Mutating a minibinder against a TerB family protein

The target was a TerB family tellurite resistance protein from Cytophagia, possibly a single domain of it.

Target sequence: MNTDPNLYIGLGSAVYALVKADGHLQSVESLRARMVLIEQPHGDLAMQSFILREHYDTAPEEAYTFALRCFVTNRKALSKNLKRNFVALMQRVAESDQQVSGKEVEFIERFRRDIQQL

Starting binder sequence: NNLKELLKFVKEKIKNIESNLKTLLKSTKKLKKKGEDKEMVRIYKLIIKGLRKLLRKIFKLFAKYDEELEEMFEEFLEEEAEDEAEEEEDEED

Computed backbone of the complex, before any changes:
């Protein structure tokens, strides 16, 4: 109940959108993001969602919109604690790079705003 | 000793993946029944394929070393065939 797998499919897609927002996605950035995701409950699902988007070179906005739809569809399971944890996770992924870019900062603030309104 | 522990770990991982797979299959059927969110259904189906592919690789690596894993593999193949038959029956494309 607290760990609805569908939310983690959305999380994986959102993390992909974050790392793709800077432009092309390099192998080391992909690996770092996947290592953060695998630590989560249902990390296998989150990682498969991320890998799927990477495989199809999905546009970041498409992946982000899909993530929000996963959260909306499953909003009853999306507690305030989970919202905070997802934002913190996005921050961890951004910090795994050498420098957090301005685009990543703006993206995470957008994510925080959008997920809090659910 | 080390092999026993590895096989125990592998069995636990398989069970976790199978649990997620079953949940996703249920979620996909629910979404298809409502007739909305075709993109979500499409993505879920692709993730299900990925999970089945992962399970098949794990079984191919380990099943010959453990009778229980061989039984789990046979069950996996039967369930996969049943699920695919249901999916084909429901699809128009």
């Amino acid at each position: 109940m607290n760990t609805d797998p569908n939310l983690y499919i959305g999380l994986g897609s959102a993390v992909y959108a974050l790392v793709k927002a800077d432009g092309h996605l390099q192998s080391v950035e992909s690996l770092r993001a996947r290592m953060v995701l695998i630590e989560q409950p249902h990390g296998d699902l989150a990682m498969q969602s991320f890998i799927l988007r990477e495989h199809y070179d999905t546009a970041p906005e498409e992946a982000y919109t899909f993530a929000l739809r996963c959260f909306v569809t499953n909003r009853k399971a999306l507690s305030k604690n989970l919202k905070r944890n997802f934002v913190a996770l996005m921050q961890r992924v951004a910090e795994s790079d050498q420098q957090v870019s301005g685009k990543e900062v703006e993206f995470i603030e957008r994510f925080r705003r959008d997920i809090q309104q659910l | 000793n080390n092999l026993k522990e590895l096989l125990k770990f592998v069995k636990e991982k398989i069970k976790n993946i199978e649990s997620n797979l079953k949940t996703l299959l249920k979620s996909t059927k629910k979404l298809k029944k409502k007739g909305e969110d075709k993109e979500m259904v499409r993505i879920y189906k692709l993730i299900i394929k990925g999970l089945r592919k992962l399970l098949r690789k794990i079984f191919k690596l380990f099943a010959k070393y453990d009778e229980e894993l061989e039984e789990m593999f046979e069950e996996f193949l039967e369930e996969e065939a049943e699920d695919e038959a249901e999916e084909e029956e429901d699809e128009e494309d």

Every structure and binding effect described here was predicted by computation, not measured.

The first candidate carried M40S and G50H in the binder's second helix. M40 had rested against the target's F66, C70 and T73, while G50 grazed its Q48. The modelled interface deteriorated, leaving the starting design as the incumbent. H50 hydrogen-bonded to Q48, but S40 scarcely reached F66, so lost nonpolar packing probably outweighed the new bond.

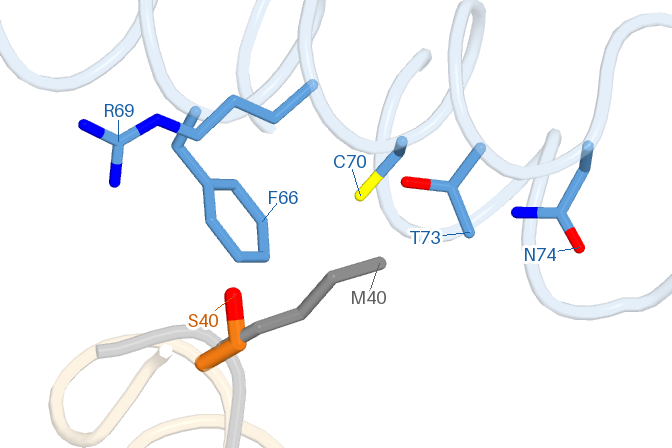
M40S near target F66, R69, C70 and T73, with the old side chain gray, the new one orange and target residues blue. Here and below, any dashes link polar atoms that lie close in one sampled model; the text follows the consensus of the predictions, so the two can differ.

N20I, in the first helix, came with I47Q in the second. N20 had hydrogen-bonded to the target's H42 and D44, and I47 lay against its I9 and S49. The pair came out far behind in the prediction, with no reliable pose. Removing hydrogen bonds or putting an amide against nonpolar I9 could each have been responsible.

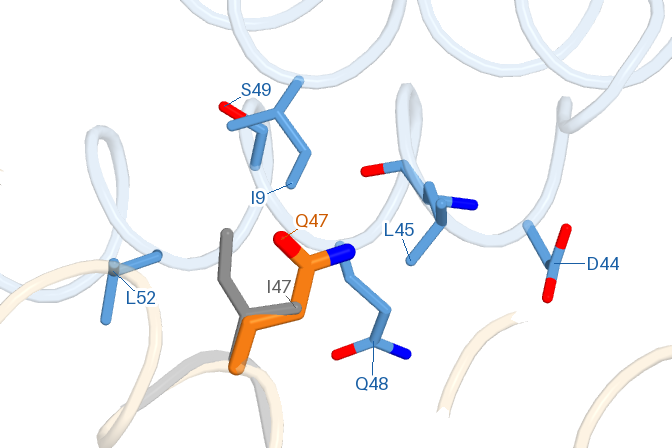
I47Q overlaid on the incumbent's pose, near target I9, L45, Q48 and S49.

L24F and R42K changed a first-helix leucine touching the target's I9 and a second-helix arginine near its likewise positive R53. This candidate was predicted to bind far worse and could not be placed with confidence. Lysine kept the charge, making the bulky ring the likelier culprit.

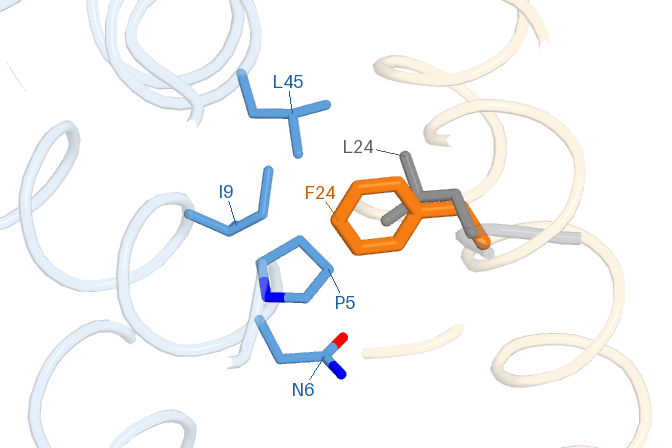
L24F beside target P5, N6, I9 and L45.

Y44N replaced a second-helix tyrosine that hydrogen-bonded to the target's N6 and pressed against N6, I9 and F66. The modelled interface improved greatly, and this became the incumbent. N44 kept only the hydrogen bond. The binder's S27 lost its bond to N6, but I17 and N20 gained packing on the target's D44, and L24 on its P5. Removing the ring may have let the first helix settle more favorably.

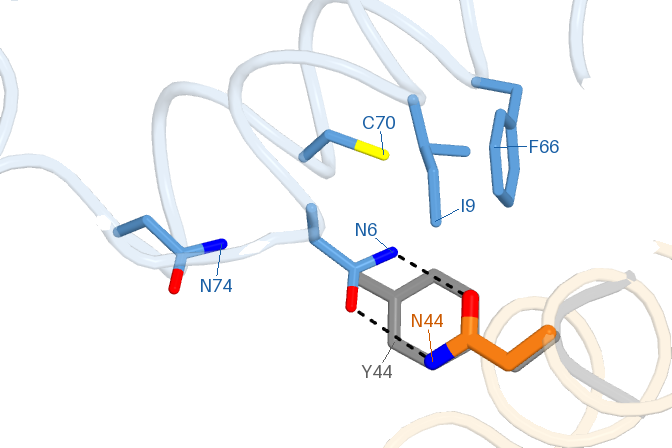
Y44N with target N6, I9 and F66.

The next candidate combined T23L, L24A, I43E and L51Q. On the target, T23 had touched P5; L24, P5 and I9; I43, L52 and F66; and L51, D44 and Q48. It was far inferior by the score. E43 formed a salt bridge with the target's R53, and Q51 hydrogen-bonded to D44 and Q48, but A24 lost P5 and I9 and E43 lost L52. The polar gains apparently could not repay the lost packing.

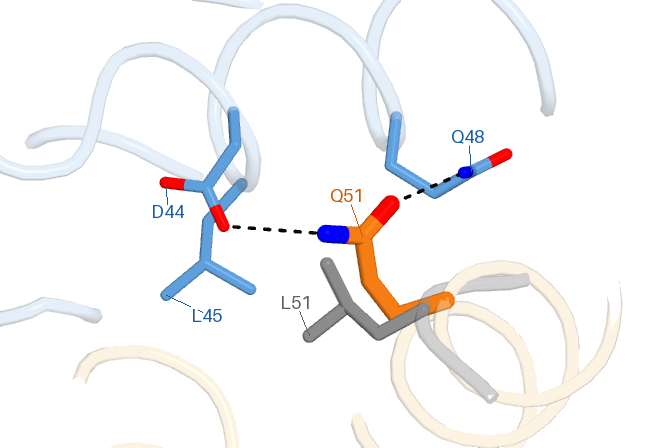
L51Q beside target D44, L45 and Q48.

E39S and L51M both lay in the second helix. E39 had leaned on the target's F66 near its negative E62, and L51 on its D44 and Q48. The prediction put this candidate behind. M51 added the target's L45, while S39 shed the like-charge pairing but nearly lost F66, a contact that may have mattered more.

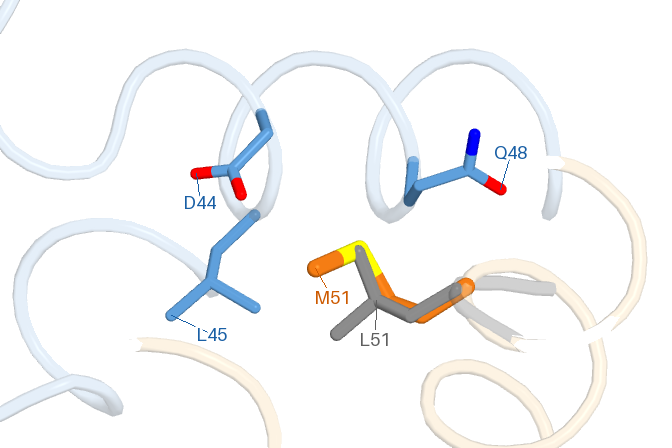
L51M with target D44, L45 and Q48.

E39R, M40N, L51N and L54S came together. E39 and M40 had shared the target's F66, with M40 also reaching N6, R69 and C70; L51 touched D44 and Q48, and L54 brushed Q48. Predicted binding was far worse, and no dependable pose emerged. Making three nonpolar side chains polar plausibly removed too much packing.

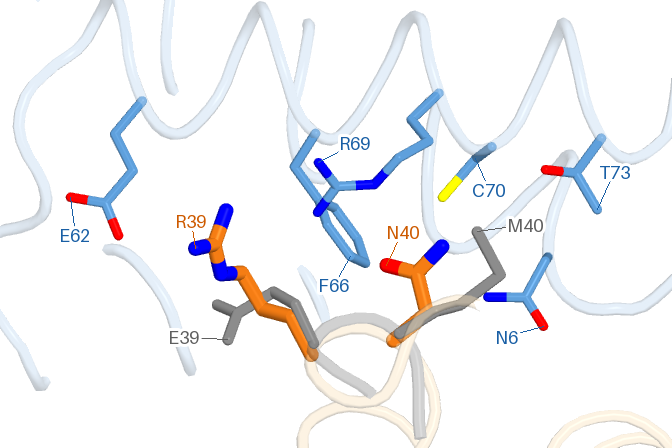
M40N and E39R overlaid on the incumbent's pose, near target E62, F66, R69 and C70.

K13R altered a first-helix lysine with no lasting target contact, while I47V shortened a residue touching the target's I9, Q48 and S49. This candidate came out ahead in the prediction and became the incumbent. R13 reached the target's I38 and formed a salt bridge with its D44, while V47 kept only I9. Arginine's longer reach offered a likely explanation, though the mutations were not separated.

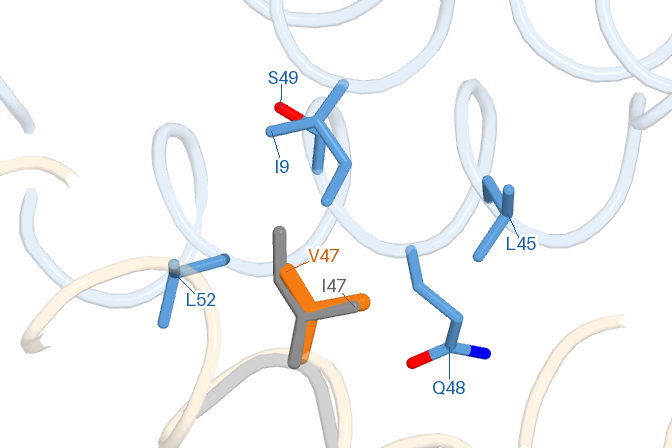
I47V near target I9, Q48 and S49.

I17V, N20V, L24M and L51R followed. I17 and L51 had both touched the target's D44, N20 hydrogen-bonded to its H42, and L24 met its P5, I9 and L45. The modelled interface deteriorated sharply, leaving the pose uncertain. Valine could not supply the bond to H42, but any of the four might have contributed.

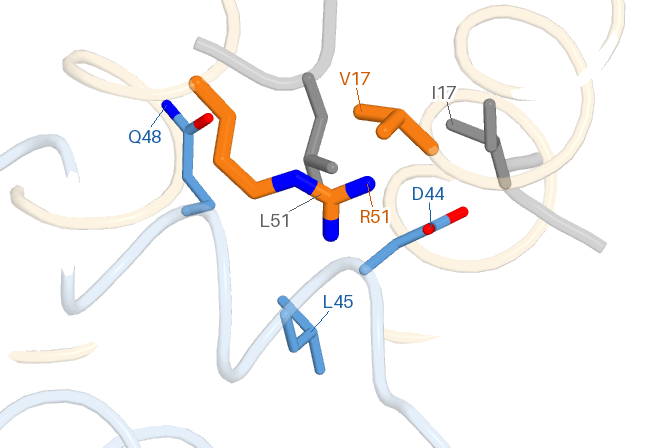
L51R and I17V with target D44, L45 and Q48.

R13I and I43M changed the arginine paired with the target's D44 and the isoleucine against its L52, R53 and F66. The candidate was predicted to bind worse. M43 kept those contacts and added the target's S49, whereas I13 made no steady contact, which pointed to the lost salt bridge.

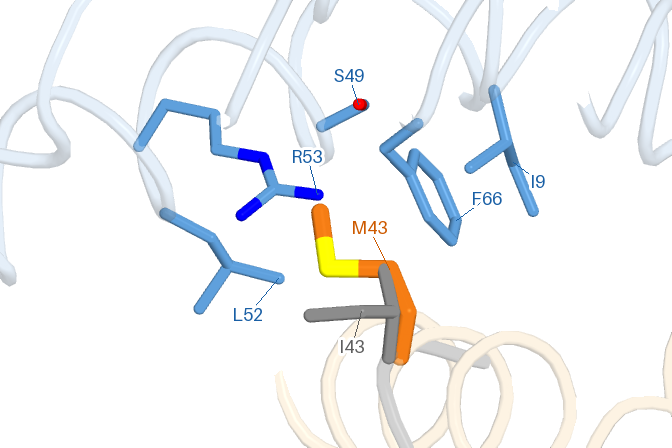
I43M among target S49, L52, R53 and F66.

M40F put a ring where methionine had met the target's N6, F66, R69 and C70. It was inferior by the score. F40 traded N6 for T73, and the binder's E39 gained a salt bridge with R69. These contacts did not explain the decline; perhaps flexible methionine fitted the surface better.

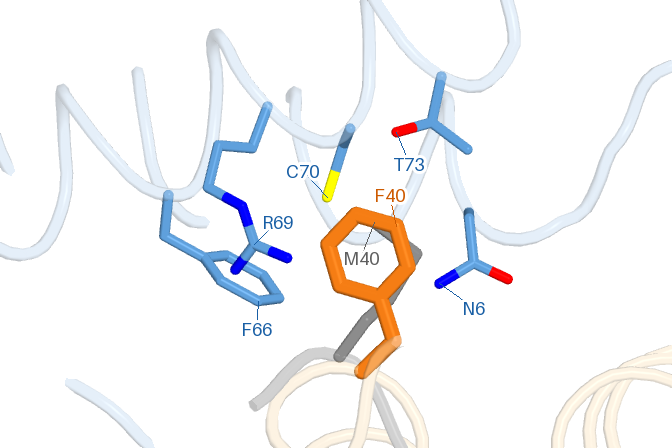
M40F against target F66, R69, C70 and T73.

Another candidate carried N20R, S27R, I43T and N44L. N20 and N44 had hydrogen-bonded to the target's H42 and N6 respectively, S27 touched its P5, and I43 its L52, R53 and F66. It fell far behind in the prediction, without a trustworthy pose. Crowding by two arginines and the loss of polar anchors were both possible causes.

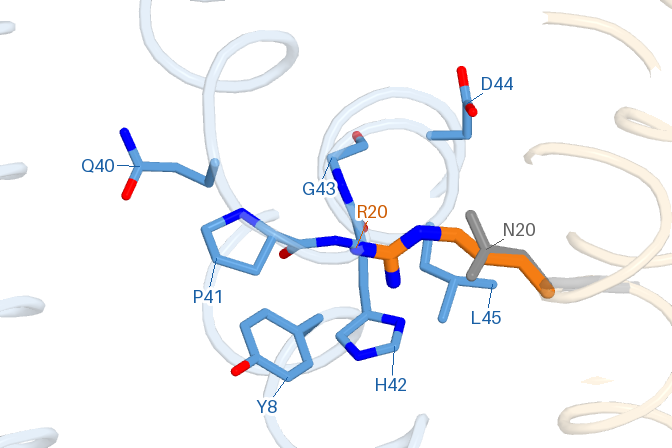
N20R overlaid on the incumbent's pose, near target H42, D44 and L45.

I43V alone trimmed the side chain lying against the target's L52, R53 and F66. Predicted binding was essentially unchanged, and the incumbent stayed. V43 retained only F66, suggesting that the other contacts contributed little.

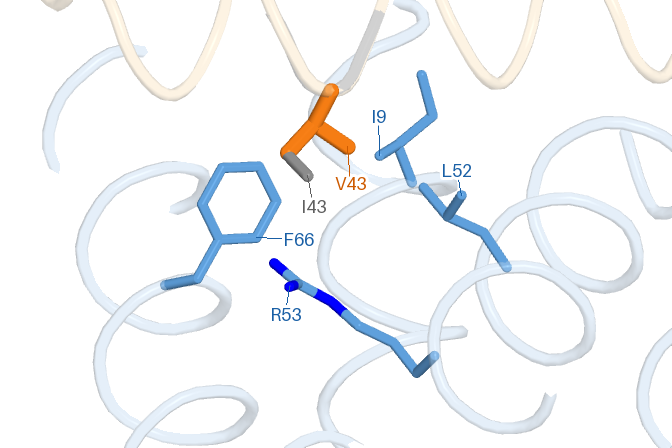
I43V with target L52, R53 and F66.

R13K, L24I, L46A and V47T were tried together. R13 had paired with the target's D44, L24 and V47 both touched its I9, and L46 its L52. The candidate was predicted to bind far worse, with no credible pose. Each substitution looked mild, but together they may have weakened the salt bridge and the nonpolar packing.

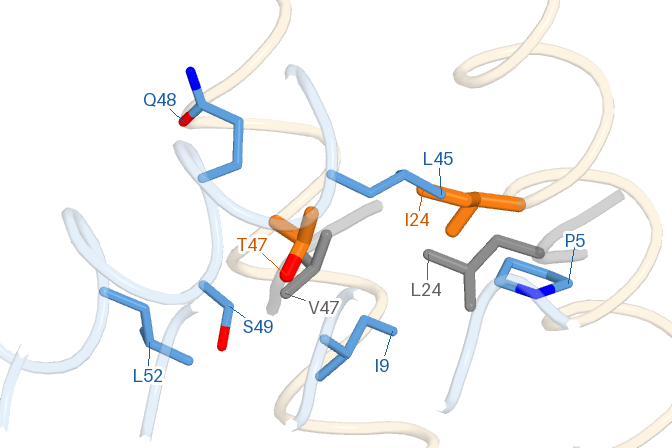
V47T and L24I overlaid on the incumbent's pose, near target P5, I9, L45 and S49.

L46E placed a charge where the second helix met the target's L52. The candidate was level with the incumbent by the score and was not kept. E46 still touched L52, presumably through its methylene groups, with its charge free to face solvent.

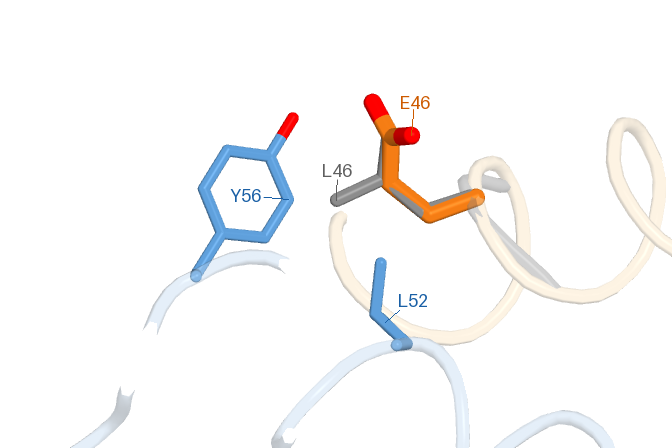
L46E beside target L52 and Y56.

N20D and L24V came with E78A and E86Q, both in the third helix and without steady target contacts. N20 had hydrogen-bonded to the target's H42 and touched its L45, while L24 met P5, I9 and L45. The modelled interface improved, making this the incumbent. D20 kept both contacts and added packing on P5 and H42; V24 kept I9 and L45. The binder's S27 regained its bond to the target's N6 as N44 lost its own. A snugger first helix seemed plausible, though removing two negative charges might also have helped.

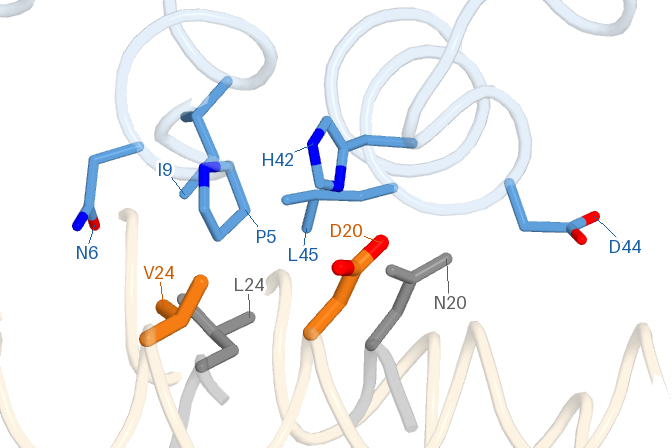
N20D and L24V with target P5, I9, H42 and L45.

I43V and L46E were then combined, changing two residues that touched the target's L52, with I43 also on its R53 and F66. The prediction put the pair neither ahead nor behind, and the incumbent stood. V43 held F66 and E46 held L52, apparently enough at these positions.

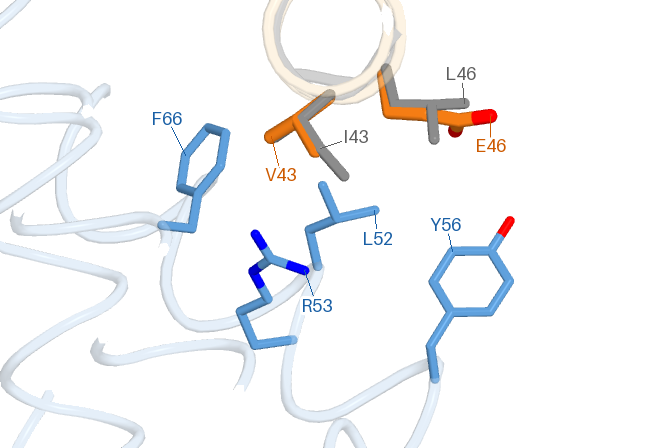
I43V and L46E near target L52, R53 and F66.

I43V was also paired with G50R. I43 had touched the target's L52, R53 and F66, while G50 only skimmed its Q48. The modelled interface held steady, so the incumbent remained. V43 kept R53 and F66, and R50 lay along the target's Q48, I51 and L52, but the binder's L51 lost the target's D44. Gains and losses may have cancelled.

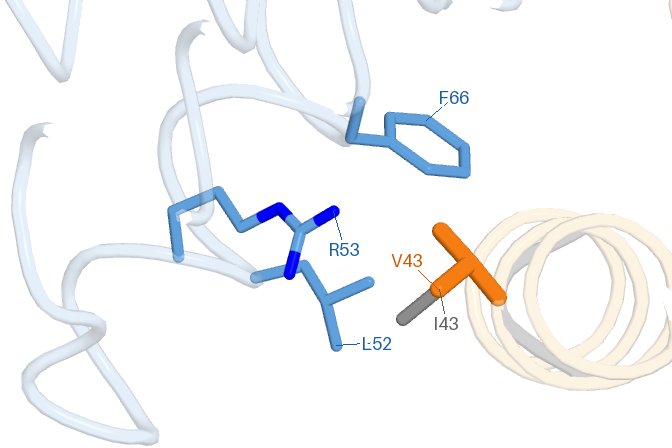
I43V beside target L52, R53 and F66.

The best design overall carried K13R, N20D, L24V, Y44N, I47V, E78A and E86Q. It was predicted to bind far better than the start, with a confidently modelled interface.

Final binder sequence: NNLKELLKFVKERIKNIESDLKTVLKSTKKLKKKGEDKEMVRINKLVIKGLRKLLRKIFKLFAKYDEELEEMFEEFLAEEAEDEAQEEEDEED

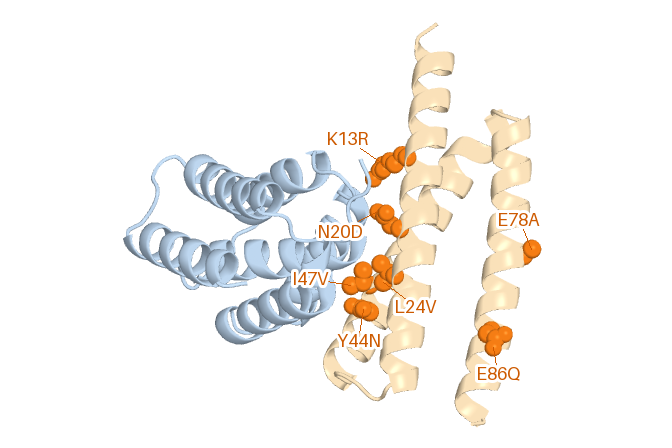
The final complex, with the target pale blue, the binder pale orange and side chains that differ from the start as orange spheres.

Against this target, the predictions favored an interface carried by the binder's first two helices. On the first, they favored arginine at 13 paired with the target's D44, a short hydrogen-bonding residue at 20 for its H42, and a compact nonpolar residue at 24 against its I9 and L45. On the second, they favored methionine at 40 over the target's F66 and C70, valine at 47, and leucine at 51 beside its L45 and Q48. The clearest single gain came from asparagine in place of tyrosine at 44. Position 43 accepted isoleucine or valine against F66, and 46 tolerated glutamate.

The predictions argued against aromatic bulk at 40 and 44, and possibly at 24. They also disfavored candidates with polar residues at 40, 43, 47 or 51, even when new hydrogen bonds formed. Those substitutions always came with others, so that advice, like the preferences at 13, 20, 24, 47 and 51, remained an inference from combined mutations.